The target is the ribonuclease P protein component from Bacteroidota.

Target sequence: MKLNNKFSKKEHLKSHNDIQFLFAKGRSVNEPSIRVVYTKKEEKTGIYLNAGFAVPKKNIRLAVNRNLIRRRIKEAYRLNNHELKESLKENGQELNVMFIYTAKEIFTYKEVEEKIKVILKRLKALNEKDIK

Starting minibinder: SVEEKFEKLLDLMRAYAAGDEGAKKKAQTQFKKTFNAVMKAGQTDRAKMLAVLFNPFMRAMDNKDPEKAQVAIDLVDALAAGQYVGFGPNGNNQ

This is the structural model for those sequences.
């Protein structure tokens, strides 16, 4: 049975309190070109994985290109987060994640997707390790 | 303008993170100016998000955590570019 690949509004990382907690207690994953900050949720909400996506203007000057890159990261995340969501569900855990584009180069969708896949696998592995 | 105040704030945050201790007080002063300007422009949620990002920046600098300080800078940059209007960090209008 195929899972729904939607990224609904309730899966967005948007609350002031959640973002504040993410920066106070979050951990970083240092991947080239896309930095990730993540934390376990302070309080469970029934949503296993919330995500936010940022493309700083310092790195990408034109708004059209920032929107393109943000769309590529969001799409790659949406299509490839299933294994992480299932792991979180099986372990009774919920995460907040922030993706930050740190490259000055405009990567293609395929290049972005490869990086996002690596990040999501690392997040799964790191979160499963912490459960023990 | 609000945009010019954000640019000045970001320049000061970057200078402080790069080791210019003289930029610390200036960044705090510029944060207050930028926050007030955004509030006066009626962009209350954007002003609140700026405060949510600036306070952890200052804490990261106090804790000598340059990685967290840079994350905060990058997110204030995204906010200045309109990506955090409202309550979402992704700038998505979905």
């Amino acid at each position: 049975m195929k899972l729904n690949n939607k990224f609904s509004k309730k899966e967005h990382l948007k609350s002031h309190n959640d973002i504040q907690f993410l920066f106070a207690k979050g951990r970083s994953v240092n991947e080239p070109s896309i930095r990730v900050v993540y934390t376990k949720k302070e309080e469970k909400t029934g949503i296993y994985l919330n995500a936010g996506f940022a493309v700083p203007k310092k790195n990408i000057r034109l708004a059209v290109n920032r929107n393109l890159i943000r769309r590529r990261i969001k799409e790659a995340y949406r299509l490839n987060n299933h294994e992480l969501k299932e792991s979180l569900k099986e372990n009774g855990q919920e995460l907040n994640v922030m993706f930050i584009y740190t490259a000055k180069e405009i990567f293609t969708y395929k290049e972005v997707e490869e990086k996002i896949k690596v990040i999501l696998k690392r997040l799964k592995a790191l979160n499963e390790k912490d459960i023990k | 303008s609000v945009e010019e105040k954000f640019e000045k704030l970001l320049d000061l945050m970057r200078a402080y993170a790069a080791g210019d201790e003289g930029a610390k007080k200036k960044a705090q002063t510029q944060f207050k100016k930028t926050f007030n300007a955004v509030m006066k422009a009626g962009q209350t949620d954007r002003a609140k998000m700026l405060a949510v990002l600036f306070n952890p920046f200052m804490r990261a600098m106090d804790n000598k955590d340059p990685e967290k300080a840079q994350v905060a800078i990058d997110l204030v940059d995204a906010l200045a570019a309109g990506q955090y209007v409202g309550f979402g960090p992704n700038g998505n209008n979905q």

All structures and effects here come from computational prediction of the interface, not from measurement.

Step 1 makes the binder mutations D74F and N90D, which are predicted to impair binding. F74 keeps the contacts with target P56 and I100 and adds T102, but cannot form the aspartate's salt bridge to target R35. Position 90 has no stable contact either way, so the lost charge is the likelier cause.

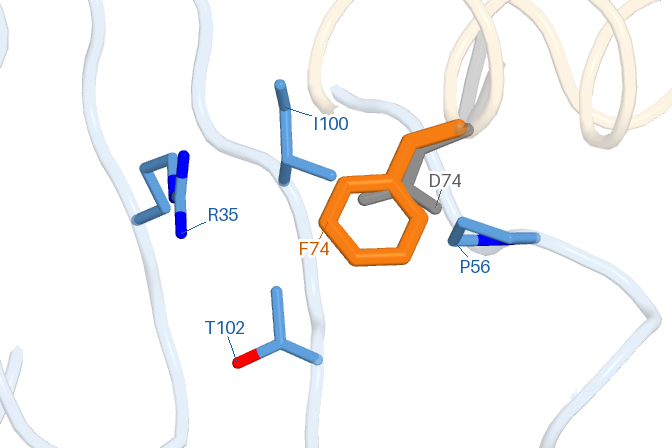
D74F beside target R35, P56, I100 and T102, with the old side chain gray, the new one orange and target residues blue. Throughout, dashed lines are the polar contacts of just the one model drawn; only those that persist from model to model count as bonds in the text.

Step 2 tries Y84V and F87V, and predicted affinity is essentially unchanged. In the binder's loop, position 84 gives up a faint contact with target A54 and M98, while V87 finds target K14. The salt bridge to target R35 passes from binder D74 to E67. The starting design remains the parent.

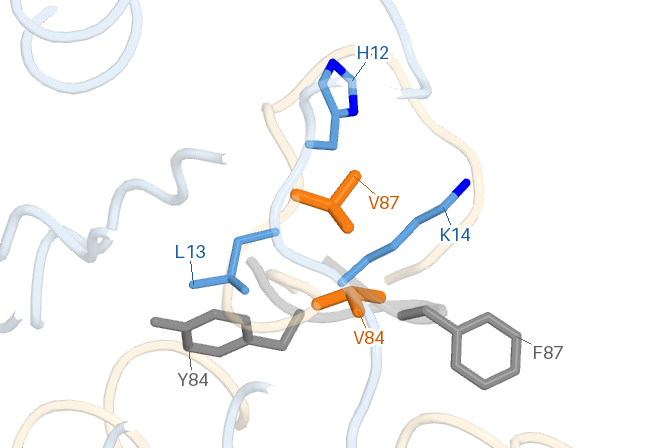
F87V and Y84V with target H12, L13 and K14, the old binder overlaid on the new pose.

In step 3, D77A is predicted to be severely damaging. D77, on binder helix 4, lies against target P56, K57 and K58 and hydrogen-bonds to the backbone of both lysines. An alanine side chain cannot make those bonds, and the binder is no longer placed reliably, suggesting that D77 is an anchor.

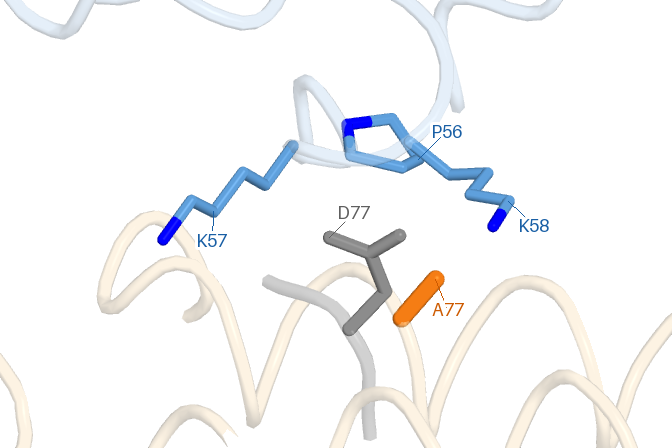
D77A with target P56, K57 and K58.

Step 4 combines P56A and V71I, and predicted affinity increases greatly. On helix 4, I71 keeps valine's contacts with target F23 and V37 and extends to R35 and I100. Binder A56 still meets target F23, and removing proline may steady helix 3. Either mutation could be responsible, and both pass into the new parent.

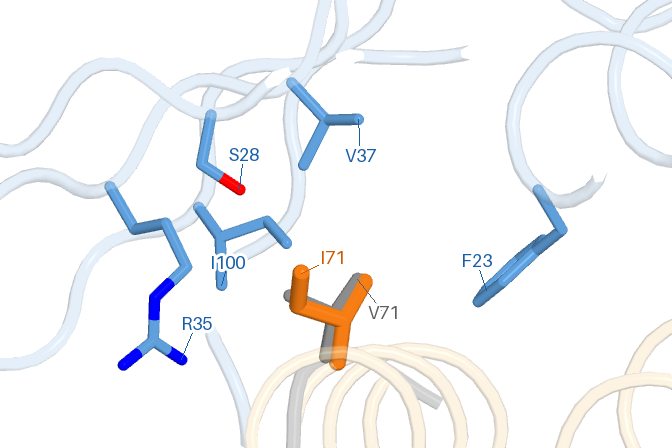
V71I among target F23, S28, R35, V37 and I100.

Step 5 introduces M49W, A56F and A72L, a set the calculation strongly disfavors. W49 adds target S15, F56 adds target Q20 and A24, and L72 stays on target F23. However, binder V52 and I71 lose target I19 and I100, respectively. The added bulk may disturb the fit of both helices.

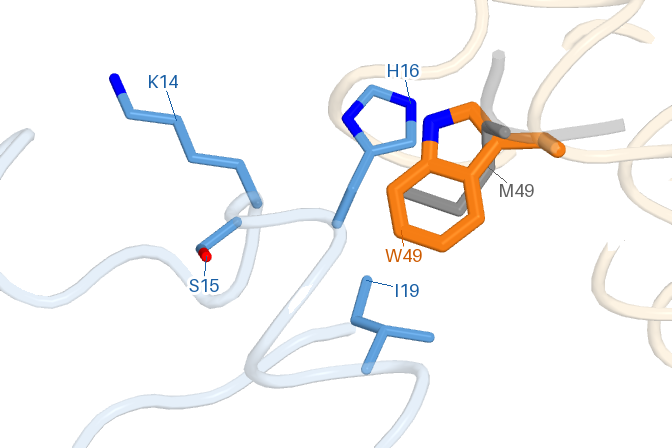
M49W near target S15, H16 and I19.

With D74T and A81R in step 6, predicted affinity decreases sharply. T74 trades target I100 for A54, and R81 puts a positive charge beside target R66, which alanine only grazed. Repulsion and looser packing along helix 4 could both contribute.

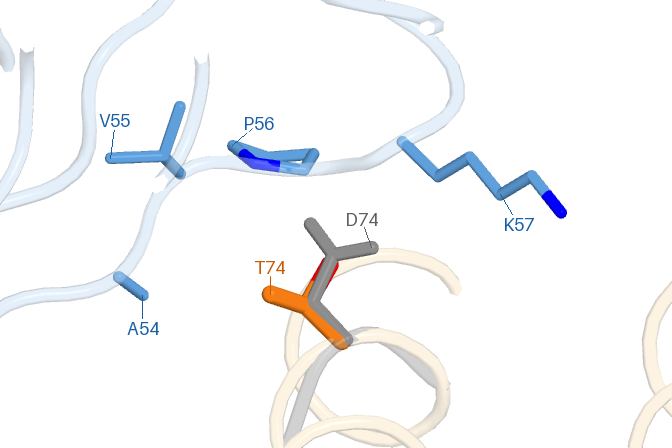
D74T with target A54 through K57, the old binder overlaid on the new pose.

Step 7 brings E67L, Q83I and Y84I, together predicted to be damaging. L67 rests on target R35 but forfeits hydrogen bonds to target S28 and N30. I83 spreads from target V55 to R66 and R70, while I84 leaves target M98. The new nonpolar contacts apparently fail to repay the losses.

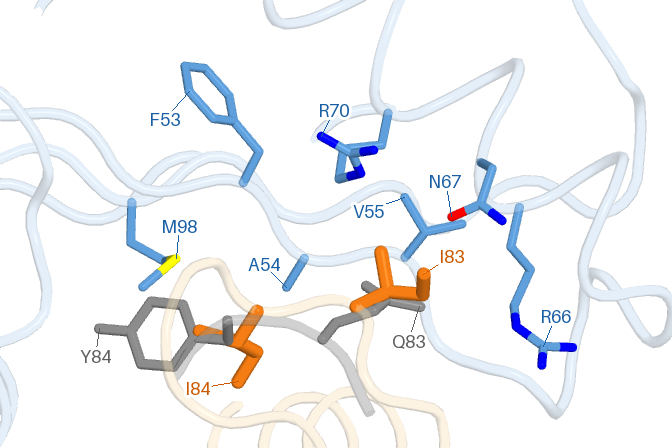
Q83I and Y84I with target F53, A54, V55, R66, R70 and M98.

I71R, in step 8, is predicted to impair binding severely. The isoleucine occupies a largely hydrophobic patch made by target F23, V37 and I100, beside R35. Arginine yields no dependable binding pose, plausibly because it would bury a charge next to another positive one.

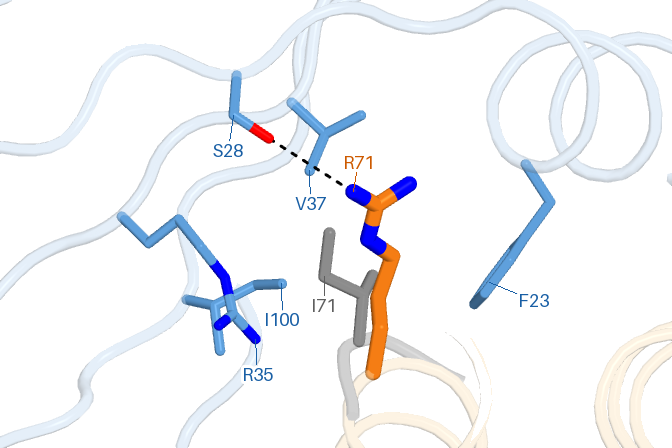
I71R with target F23, R35, V37 and I100.

Step 9 tests M49L, I71L and D74N, and predicted affinity drops steeply. Each looks conservative, yet each sheds a target contact: L49 loses H16, L71 loses R35 and N74 loses I100. Exact shape, and perhaps the charge at 74, seems to matter, though the effects cannot be separated.

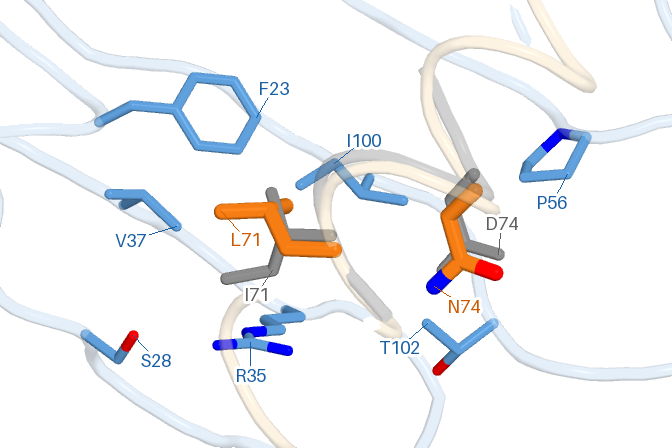
I71L and D74N with target F23, R35, V37, P56 and I100.

Step 10 makes K25E, D74E and G88S, which are predicted to improve binding. The parent's D74 touches target P56 and I100 but by now lacks the salt bridge to R35. The longer glutamate restores it and keeps the packing. That is a plausible source of the gain, since positions 25 and 88 make no lasting contact, but it is not isolated. All three are carried forward.

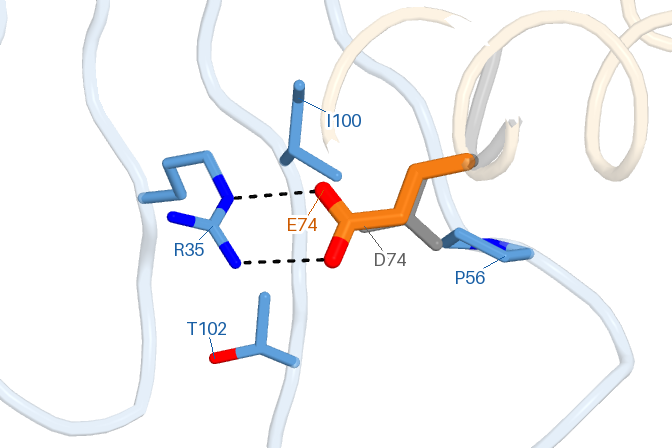
D74E beside target R35, P56, I100 and T102.

In step 11, the calculation strongly disfavors Q70M. Both side chains only brush target R35, so local contacts do not explain the result. Elsewhere, binder E7 loses its salt bridge to target K57 and binder D45 its hydrogen bond to target H16, hinting at an indirect effect.

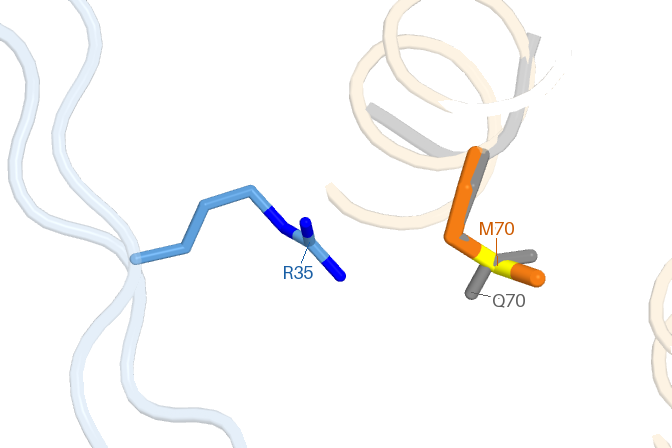
Q70M next to target R35.

Step 12 is A72G, and predicted affinity decreases. The alanine methyl group sits against target F23, whereas glycine hardly reaches the ring. Glycine's flexibility may also weaken helix 4.

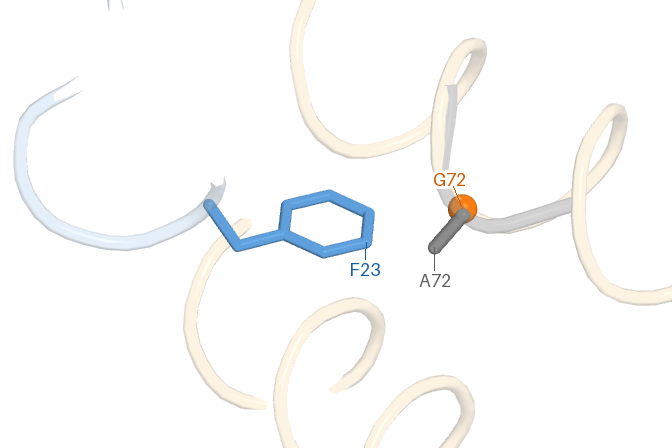
A72G next to target F23.

Step 13 joins K68T, Q70M and Q83I and is predicted to be very damaging. T68 touches target F23 but lacks lysine's hydrogen bond to its backbone, and I83 gives up hydrogen bonds to target V55 and R70. The distant losses of step 11 recur, so Q70M could account for much of the effect.

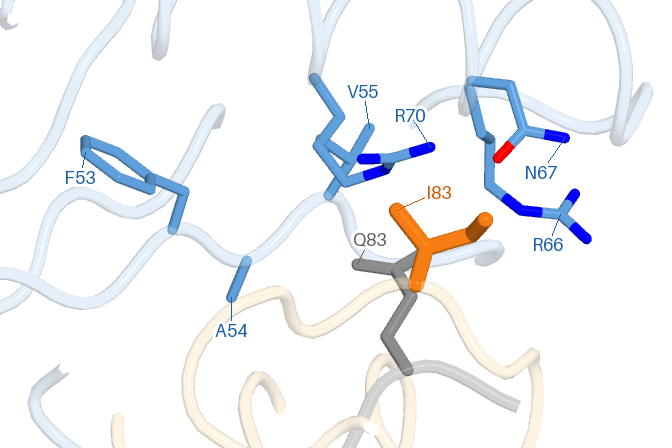
Q83I with target V55, R66, N67 and R70.

Y84R, in step 14, is predicted to be advantageous. The tyrosine has no persistent partner in this parent, while arginine hydrogen-bonds to target S15. The pose also shifts, bringing binder D45, V85 and F87 against target H12, I19 and D18, respectively. The benefit may come from this resettling as well as the new bond, and R84 joins the parent.

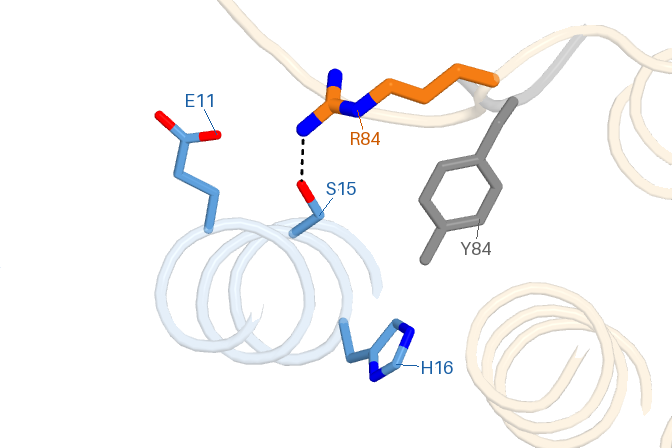
Y84R near target E11, S15 and H16.

Step 15 tries Q83V, and predicted affinity falls a long way. Glutamine lies against target V55 and R70 and hydrogen-bonds to the V55 backbone, but valine retains only R70. A longer, polar side chain seems to be needed, consistent with both disfavored sets containing Q83I.

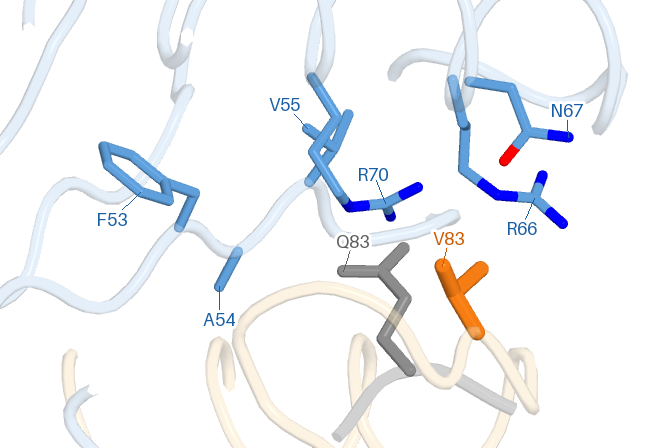
Q83V with target V55, R66, N67 and R70.

In step 16, A78L is predicted to impair binding greatly. Binder A78 nestles against target A54, and with leucine the complex cannot be modelled with confidence. Helix 4 probably passes too close here to accommodate a large side chain.

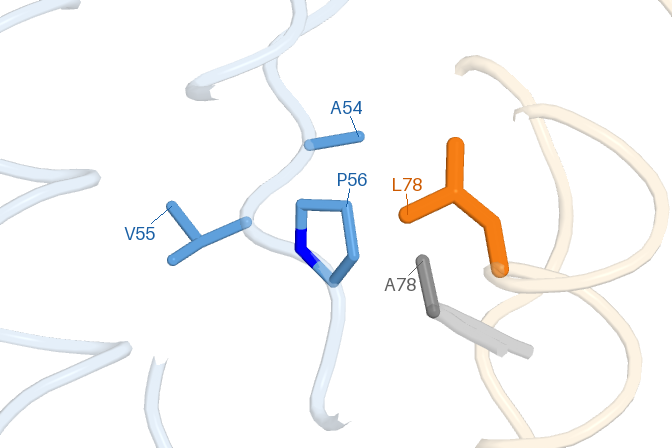
A78L with target A54, V55 and P56.

Step 17 combines E7N, A72G and D77R, which the calculation heavily disfavors. No reliable pose emerges. In the parent, these positions supply the salt bridge to target K57, packing on target F23 and hydrogen bonds to the target's K57 and K58 backbone. Given step 3, D77R is the leading suspect, especially as it brings positive charge toward those lysines.

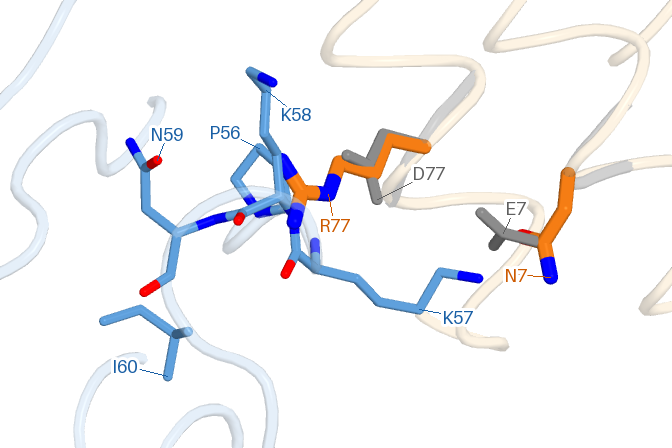
D77R and E7N with target P56 through I60, the variant overlaid on the parent's pose.

The best design overall comes from step 14. It carries K25E, P56A, V71I, D74E, Y84R and G88S, and its predicted binding is far better than the start's, with a confidently modelled interface.

Final sequence: SVEEKFEKLLDLMRAYAAGDEGAKEKAQTQFKKTFNAVMKAGQTDRAKMLAVLFNAFMRAMDNKDPEKAQIAIELVDALAAGQRVGFSPNGNNQ

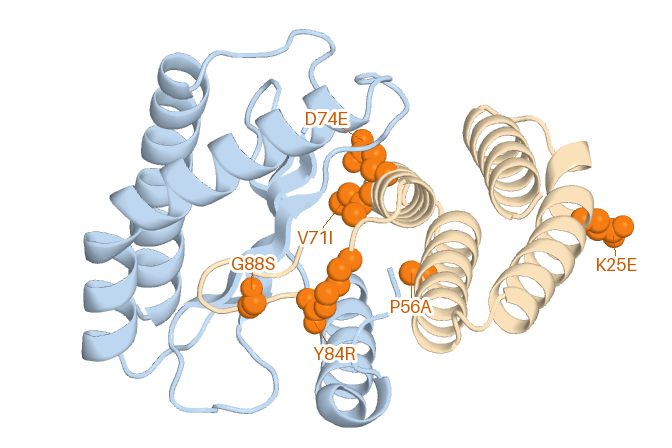
The final complex, with the target pale blue, the binder pale orange and side chains that differ from the start as orange spheres.

The predictions favor a binder whose helix 4 lays a closely fitted hydrophobic face across target F23, V37, M98 and I100. That means isoleucine at binder 71, alongside L75, with alanines at 72 and 78. Helix 3 covers target H16, I19 and F23 through M49, V52, L53 and A56. In the final pose, binder F87 also settles among target I19, L22 and M98.

Around this core, the predictions favor specific polar side chains: aspartate at 77 for the target's K57 and K58 backbone, glutamate at 74 for target R35, glutamine at 83 for target V55 and arginine at 84 for target S15. They also favor keeping binder Q70, for unclear reasons. They argue against bulk at 78, glycine at 72, arginine at 71 and, less certainly, positive charge at 77 or 81. Trading hydrogen bonds or salt bridges for extra hydrophobic contact is repeatedly predicted to cost affinity.